A helical minibinder against a DUF4280 protein

A phenylalanine, flanked by a tyrosine and a tryptophan on the same helix, marked the binding site on this target, a DUF4280 domain-containing protein from Bacillota. Facing it was a 79-residue minibinder of four helices. All structures and all changes in binding described here came from computation, not experiment.

Target sequence: MSEIQPSLGELEDAQNTAYENFFTARDAVTAAGERVAAADEAVCLAEKKYMNGEISVEEWEATLQELSDAQVAETAANENYEAAAAGAQAAAEAVEAKKQELRDSRVNDTAYVVHCARIECPFGMRESYLALDATHGVLTHQIPQMTVKDMILNTNIINFGGCHSRENPDVQAEIEKTNAIIESKKDWRDDVVGYFTKKWNERVTIIKAGIGLAKKLLGMEKKEKTEEEKLEEMSSDFVGECKAQFPADGEWLEGHEKVFINGEPLLLRRCSIMCSYGGCVTILLSGQPE

Starting binder: MSEEDELFLIFLEIFEEFLDDNPDRDDYWLIFEWLLKRLFPDYYEENKDFLDILFAGGDDRRFFRRGVRFLKRQLRRRR

In the starting model, binder helices 1 and 2 surrounded that phenylalanine, F196, and reached the target's W188, Y195, W200 and M220. Helices 3 and 4 covered a second target patch, around F22, F23 and Y81. Each variant was made from the baseline, the best design up to then, and compared with it. Mutations always refer to the binder.

With F15I/E17K/L39F, predicted affinity fell sharply. I15 still met target F196, but K17 gave up the glutamate's salt bridges to target K199 and R203, placing a positive charge beside them. L39 had nestled among target L213, K216, L217 and M220, whereas the bulkier phenylalanine reached only M220. Either the charge reversal or the poorer fit could have been responsible.

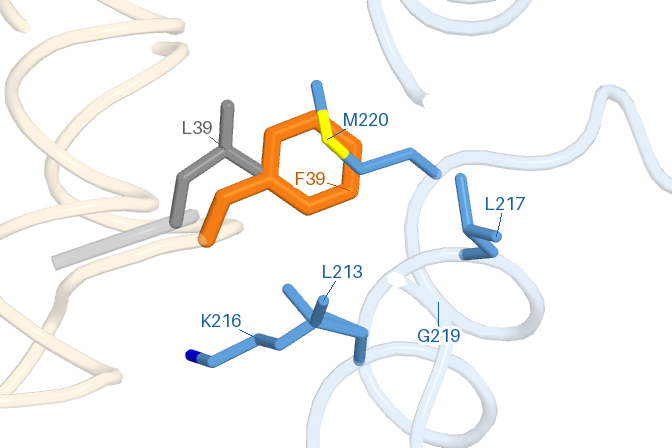
L39F near target L213, K216, L217 and M220, with the old side chain gray, the new one orange and target residues blue. Dashes in these pictures mark polar contacts in a single prediction; the discussion ignores those that don't recur across predictions.

The variant E46S/I53F ranked far lower. E46 had only grazed target E96, while I53 had rested against target Y19, F22 and F23. The variant could not be placed reliably on the target, so its contacts were unknown. A rigid ring may have been too large for the isoleucine's place.

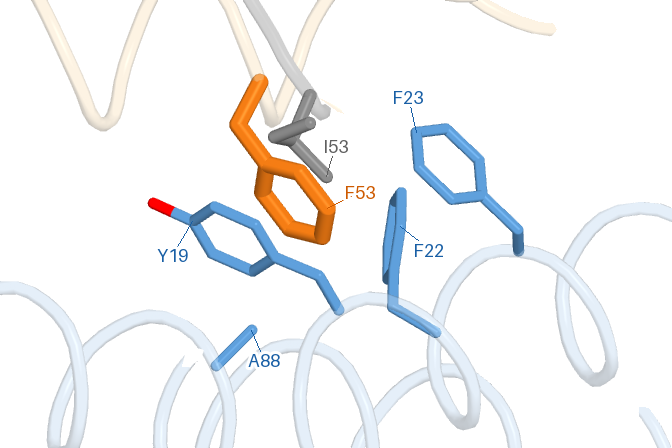
I53F beside target Y19, F22, F23 and A88.

For D27N/L30E/F63I, the modelled interface improved. N27 brushed target W188, E30 kept the leucine's contact with that ring, and I63 lay against target R26 as the phenylalanine had. Binder F18 gained target V192, and binder L7 lost target L213. Glutamate may have suited the neighbourhood of target R189, but these small shifts did not single out a cause. This variant became the baseline.

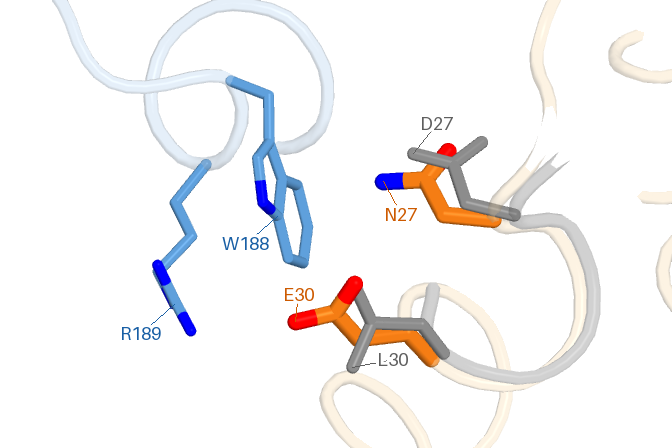
L30E and D27N near target W188 and R189.

Predicted affinity fell with D21I/R73W. Isoleucine still touched target Y195 but could not reproduce the aspartate's hydrogen bond to it. Tryptophan likewise stayed against target E82 without the arginine's salt bridge. Both mutations traded a polar partnership for nonpolar contact, which probably cost more than it returned.

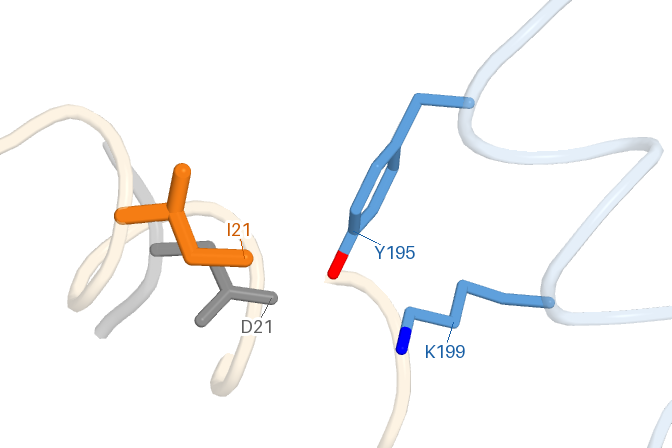
D21I beside target Y195 and K199.

I53V/A56S left the ranking essentially unchanged. Valine, branched like isoleucine but a carbon shorter, still reached target Y19, F22 and F23. Serine lost the alanine's contact with target F23, kept the backbone hydrogen bond to target R26 and added another through its hydroxyl. The gain and loss may have balanced, and the baseline stood.

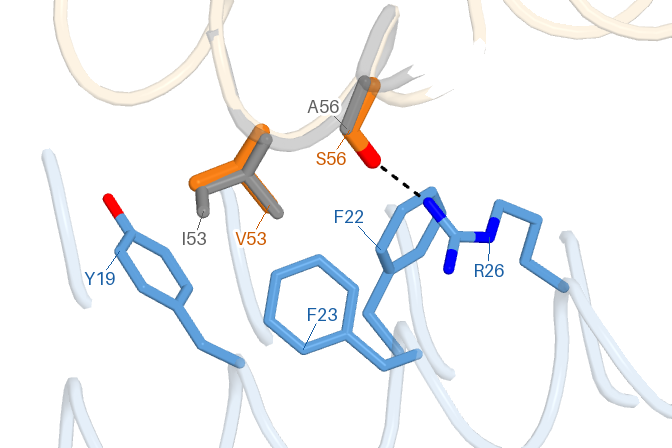
I53V and A56S with target Y19, F22, F23 and R26.

N22V/P41Q also ranked about level with the baseline and was not adopted. Binder N22 had only skimmed target Y195, and P41 target K216; neither replacement held a lasting contact. Although binder D21 formed a salt bridge with target K199, the mutated positions seemed to matter little to the interface.

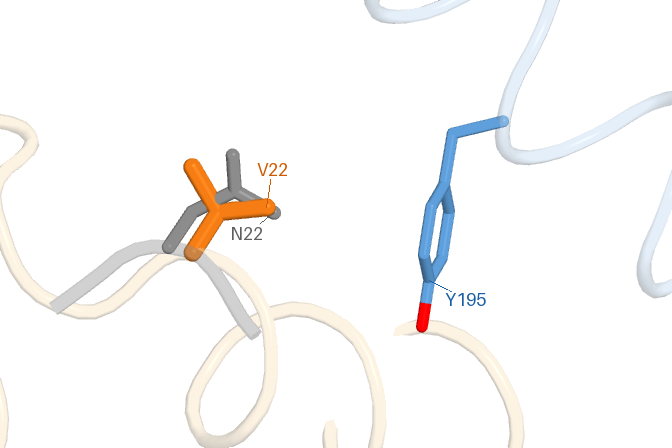
N22V near target Y195.

E3T/E30I/L35D ranked far worse, and no dependable model of its complex emerged. In the baseline, E3 had touched target A209, E30 target W188, and L35 target V192 and F196. L35D was the likeliest culprit, since a carboxylate pressed against nonpolar groups sheds water without gaining a partner, but it was not tested alone.

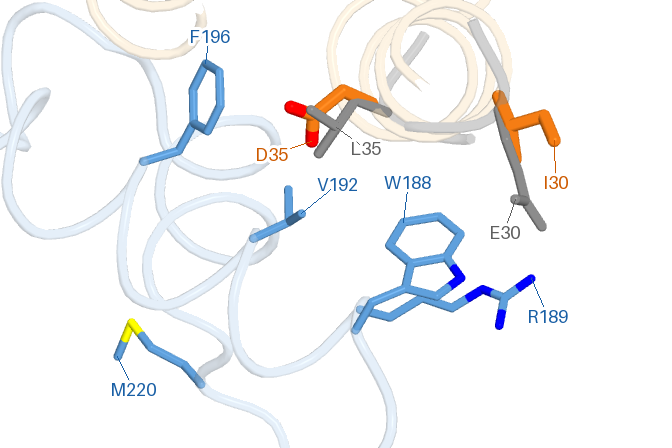
L35D and E30I with target W188, R189, V192, F196 and M220.

With W34D/R38Y/L39V, the modelled interface deteriorated severely. W34 had spanned target W188, R189, V193 and M220; aspartate formed a salt bridge with R189 but lost V193 and M220. Y38 found target K216 and kept M220, yet gave up the arginine's salt bridge to target D237 and hydrogen bond to the target's E233 backbone. V39 retained only target L213. The new polar bonds apparently could not replace so much nonpolar cover on helix 2.

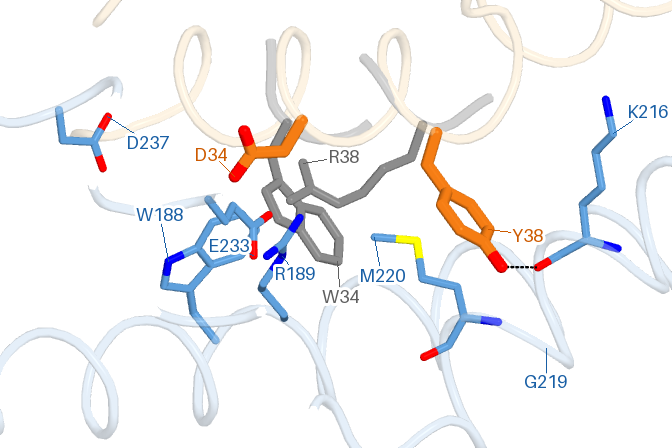
R38Y and W34D among target W188, R189, K216, M220, E233 and D237.

I53S/R77Q brought a steep fall in predicted affinity. The small, polar serine kept target Y19 but lost F22 and F23, and Q77 dropped the arginine's salt bridge to target E82. Binder R38 also switched its ionic partner from target D237 to E233. Together with the valine and phenylalanine variants, this suggested that position 53 needed a nonpolar side chain of moderate size.

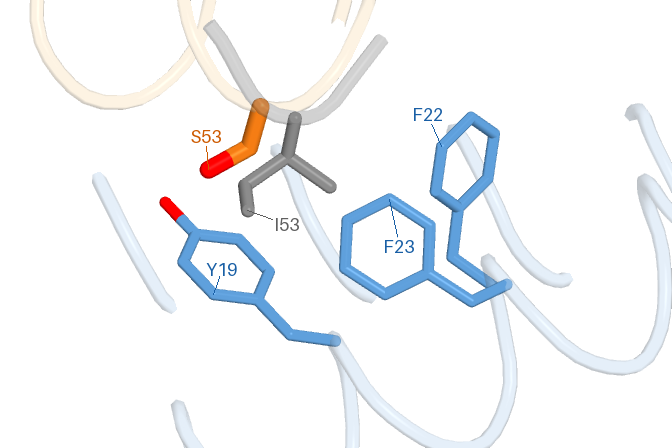
I53S facing target Y19, F22 and F23.

W34F/R38Y/R73Q ranked lower than the baseline. Phenylalanine preserved the tryptophan's partners, target W188, R189, V193 and M220. Y38 again lacked the bonds to target E233 and D237, and Q73 reduced the salt bridge with target E82 to a neutral hydrogen bond. The contacts thus pointed more to the missing arginines than to the smaller ring.

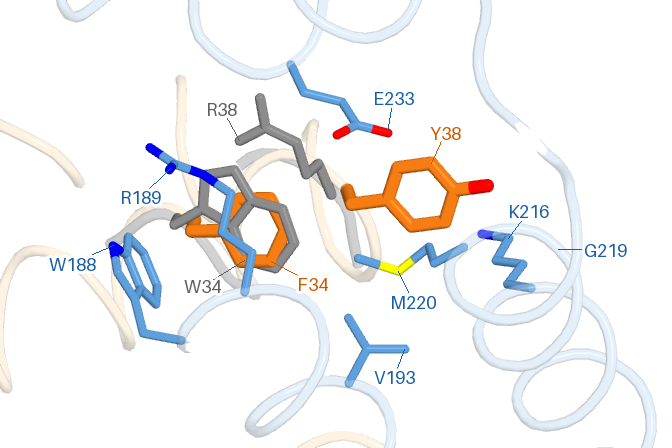
W34F and R38Y with target W188, R189, V193, K216, M220 and E233.

The modelled interface deteriorated with E3D/L7D/W34Y. The shorter D3 no longer reached target A209. D7 left target W200 and A209 for L213, accepting a hydrogen bond from its backbone, and Y34 kept the tryptophan's contacts except target V193. A charge in place of leucine plausibly weakened this nonpolar end of helix 1, though the tyrosine may have contributed.

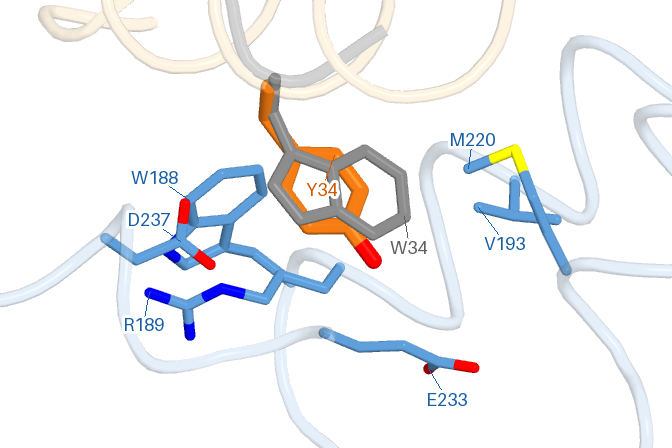
W34Y near target W188, R189, V193 and M220.

For F15Y/F18E, predicted affinity dropped heavily. Y15 stayed against target F196. F18 had lain across target V192, Y195 and F196, whereas glutamate kept only Y195, including the backbone hydrogen bond. Farther off, binder R38 lost its salt bridge to target D237. Replacing a ring with a charge beside F196 probably did most of the damage.

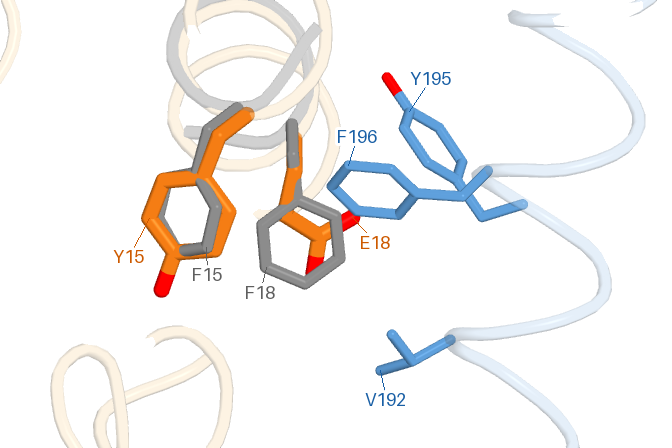
F18E and F15Y against target V192, Y195 and F196.

L7K/D49S/L71Y ranked worse. Lysine still touched target W200, presumably through its carbon chain, but lost A209. S49 was as marginal to target Y19 as the aspartate had been, and Y71 made only a faint new contact with target Q89. As with L7D, a charge at position 7 accompanied a decline, although neither variant isolated it.

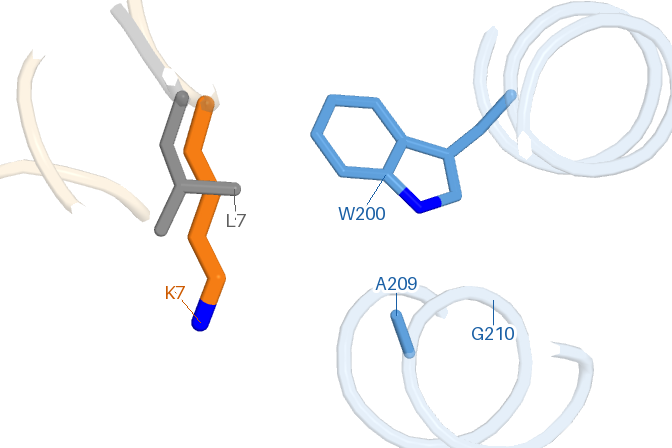
L7K beside target W200, A209 and G210.

With R38E/I53F/G67S, the design ranked much lower. E38 kept target M220 but lost the bonds to E233 and D237, turning a negative charge toward those acidic residues. F53 lost its hold on the target's aromatic patch, S67 lost the glycine's slight contact with target Y81, and binder F50 came away from target A88, Q89 and A92. Helix 3 appeared to have lifted off, consistent with phenylalanine fitting poorly at 53.

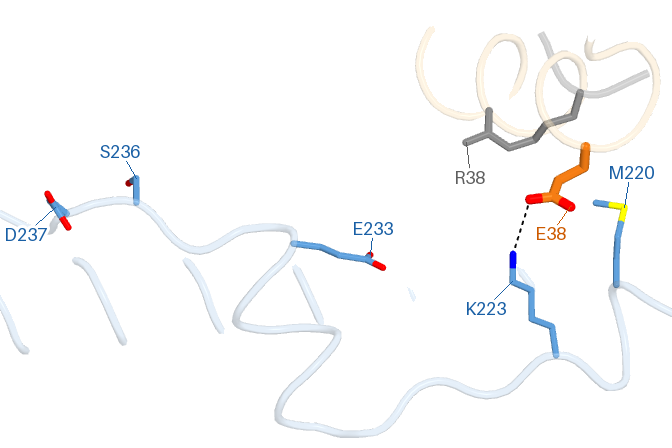
R38E near target M220, K223, E233, S236 and D237.

Predicted affinity rose with D49G/R66Q. G49, like the aspartate, hardly met target Y19. Q66 kept target Y81 but lost V29, while binder E30 gained a salt bridge to target R189 across the interface. Removing a positive charge near target R26 may have eased repulsion, but the local contacts did not explain the gain. Both mutations entered the baseline.

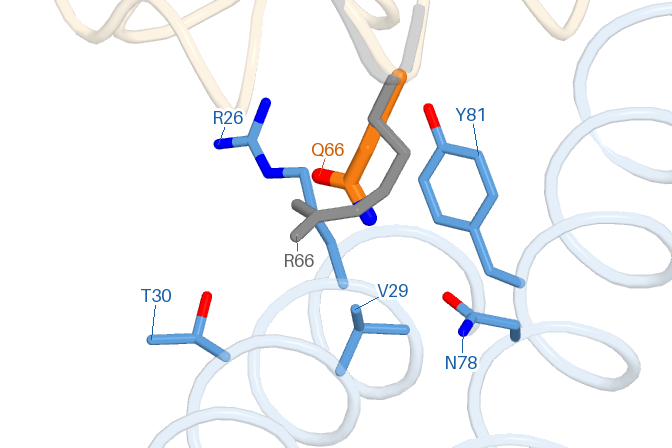
R66Q among target R26, V29, N78 and Y81.

I10Y/I14L ranked far below that baseline, and its position on the target was too uncertain to interpret. I10 had leaned on target W200, and I14 had sat among target F196, K199, W200 and R203. A larger ring at 10 or different branching at 14 may have upset a close fit; the two could not be separated.

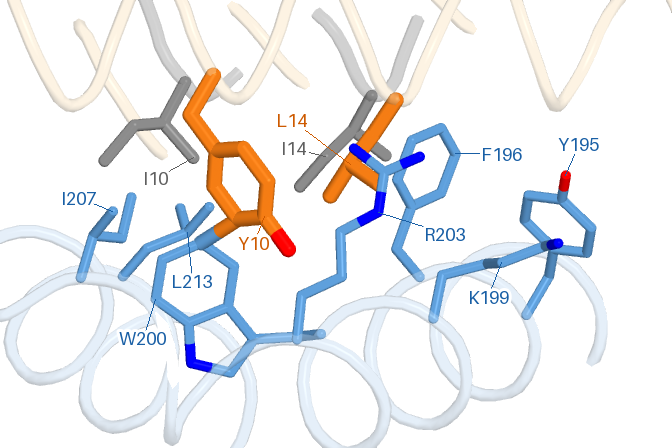
I14L and I10Y with target F196, K199, W200 and R203.

The best design overall carried D27N/L30E/D49G/F63I/R66Q. It ranked far higher than the starting binder, and its interface was predicted with confidence.

Final binder: MSEEDELFLIFLEIFEEFLDDNPDRDNYWEIFEWLLKRLFPDYYEENKGFLDILFAGGDDRRIFRQGVRFLKRQLRRRR

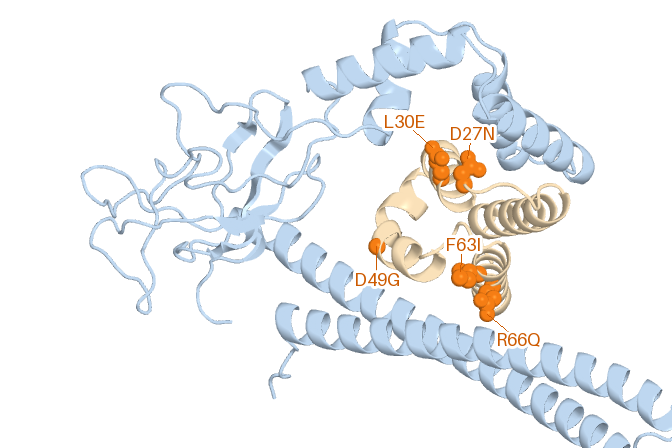
The final complex, with the target pale blue, the binder pale orange and side chains that differ from the start as orange spheres.

Because the mutations came in groups, the lessons for single positions were inferences. The predictions favored nonpolar cover over target V192, F196 and W200, supplied by binder L7, I10, I14, F18 and L35. They also favored a large aromatic residue at 34 across target W188 and V193, leucine at 39 against target L213 and L217, and isoleucine or valine at 53 against target Y19, F22 and F23.

Around those patches, the predictions favored complementary charge: acidic binder residues at 17 and 21 toward target K199 and R203, glutamate at 30 toward target R189, and arginines at 38, 73 and perhaps 77 toward target D237 and E82. They counselled against charges at 7, 18, 34 and 35, charge reversal at 17 or 38, phenylalanine at 39 or 53, and serine at 53. Both predicted gains came from the margins of the interface and left its nonpolar core intact.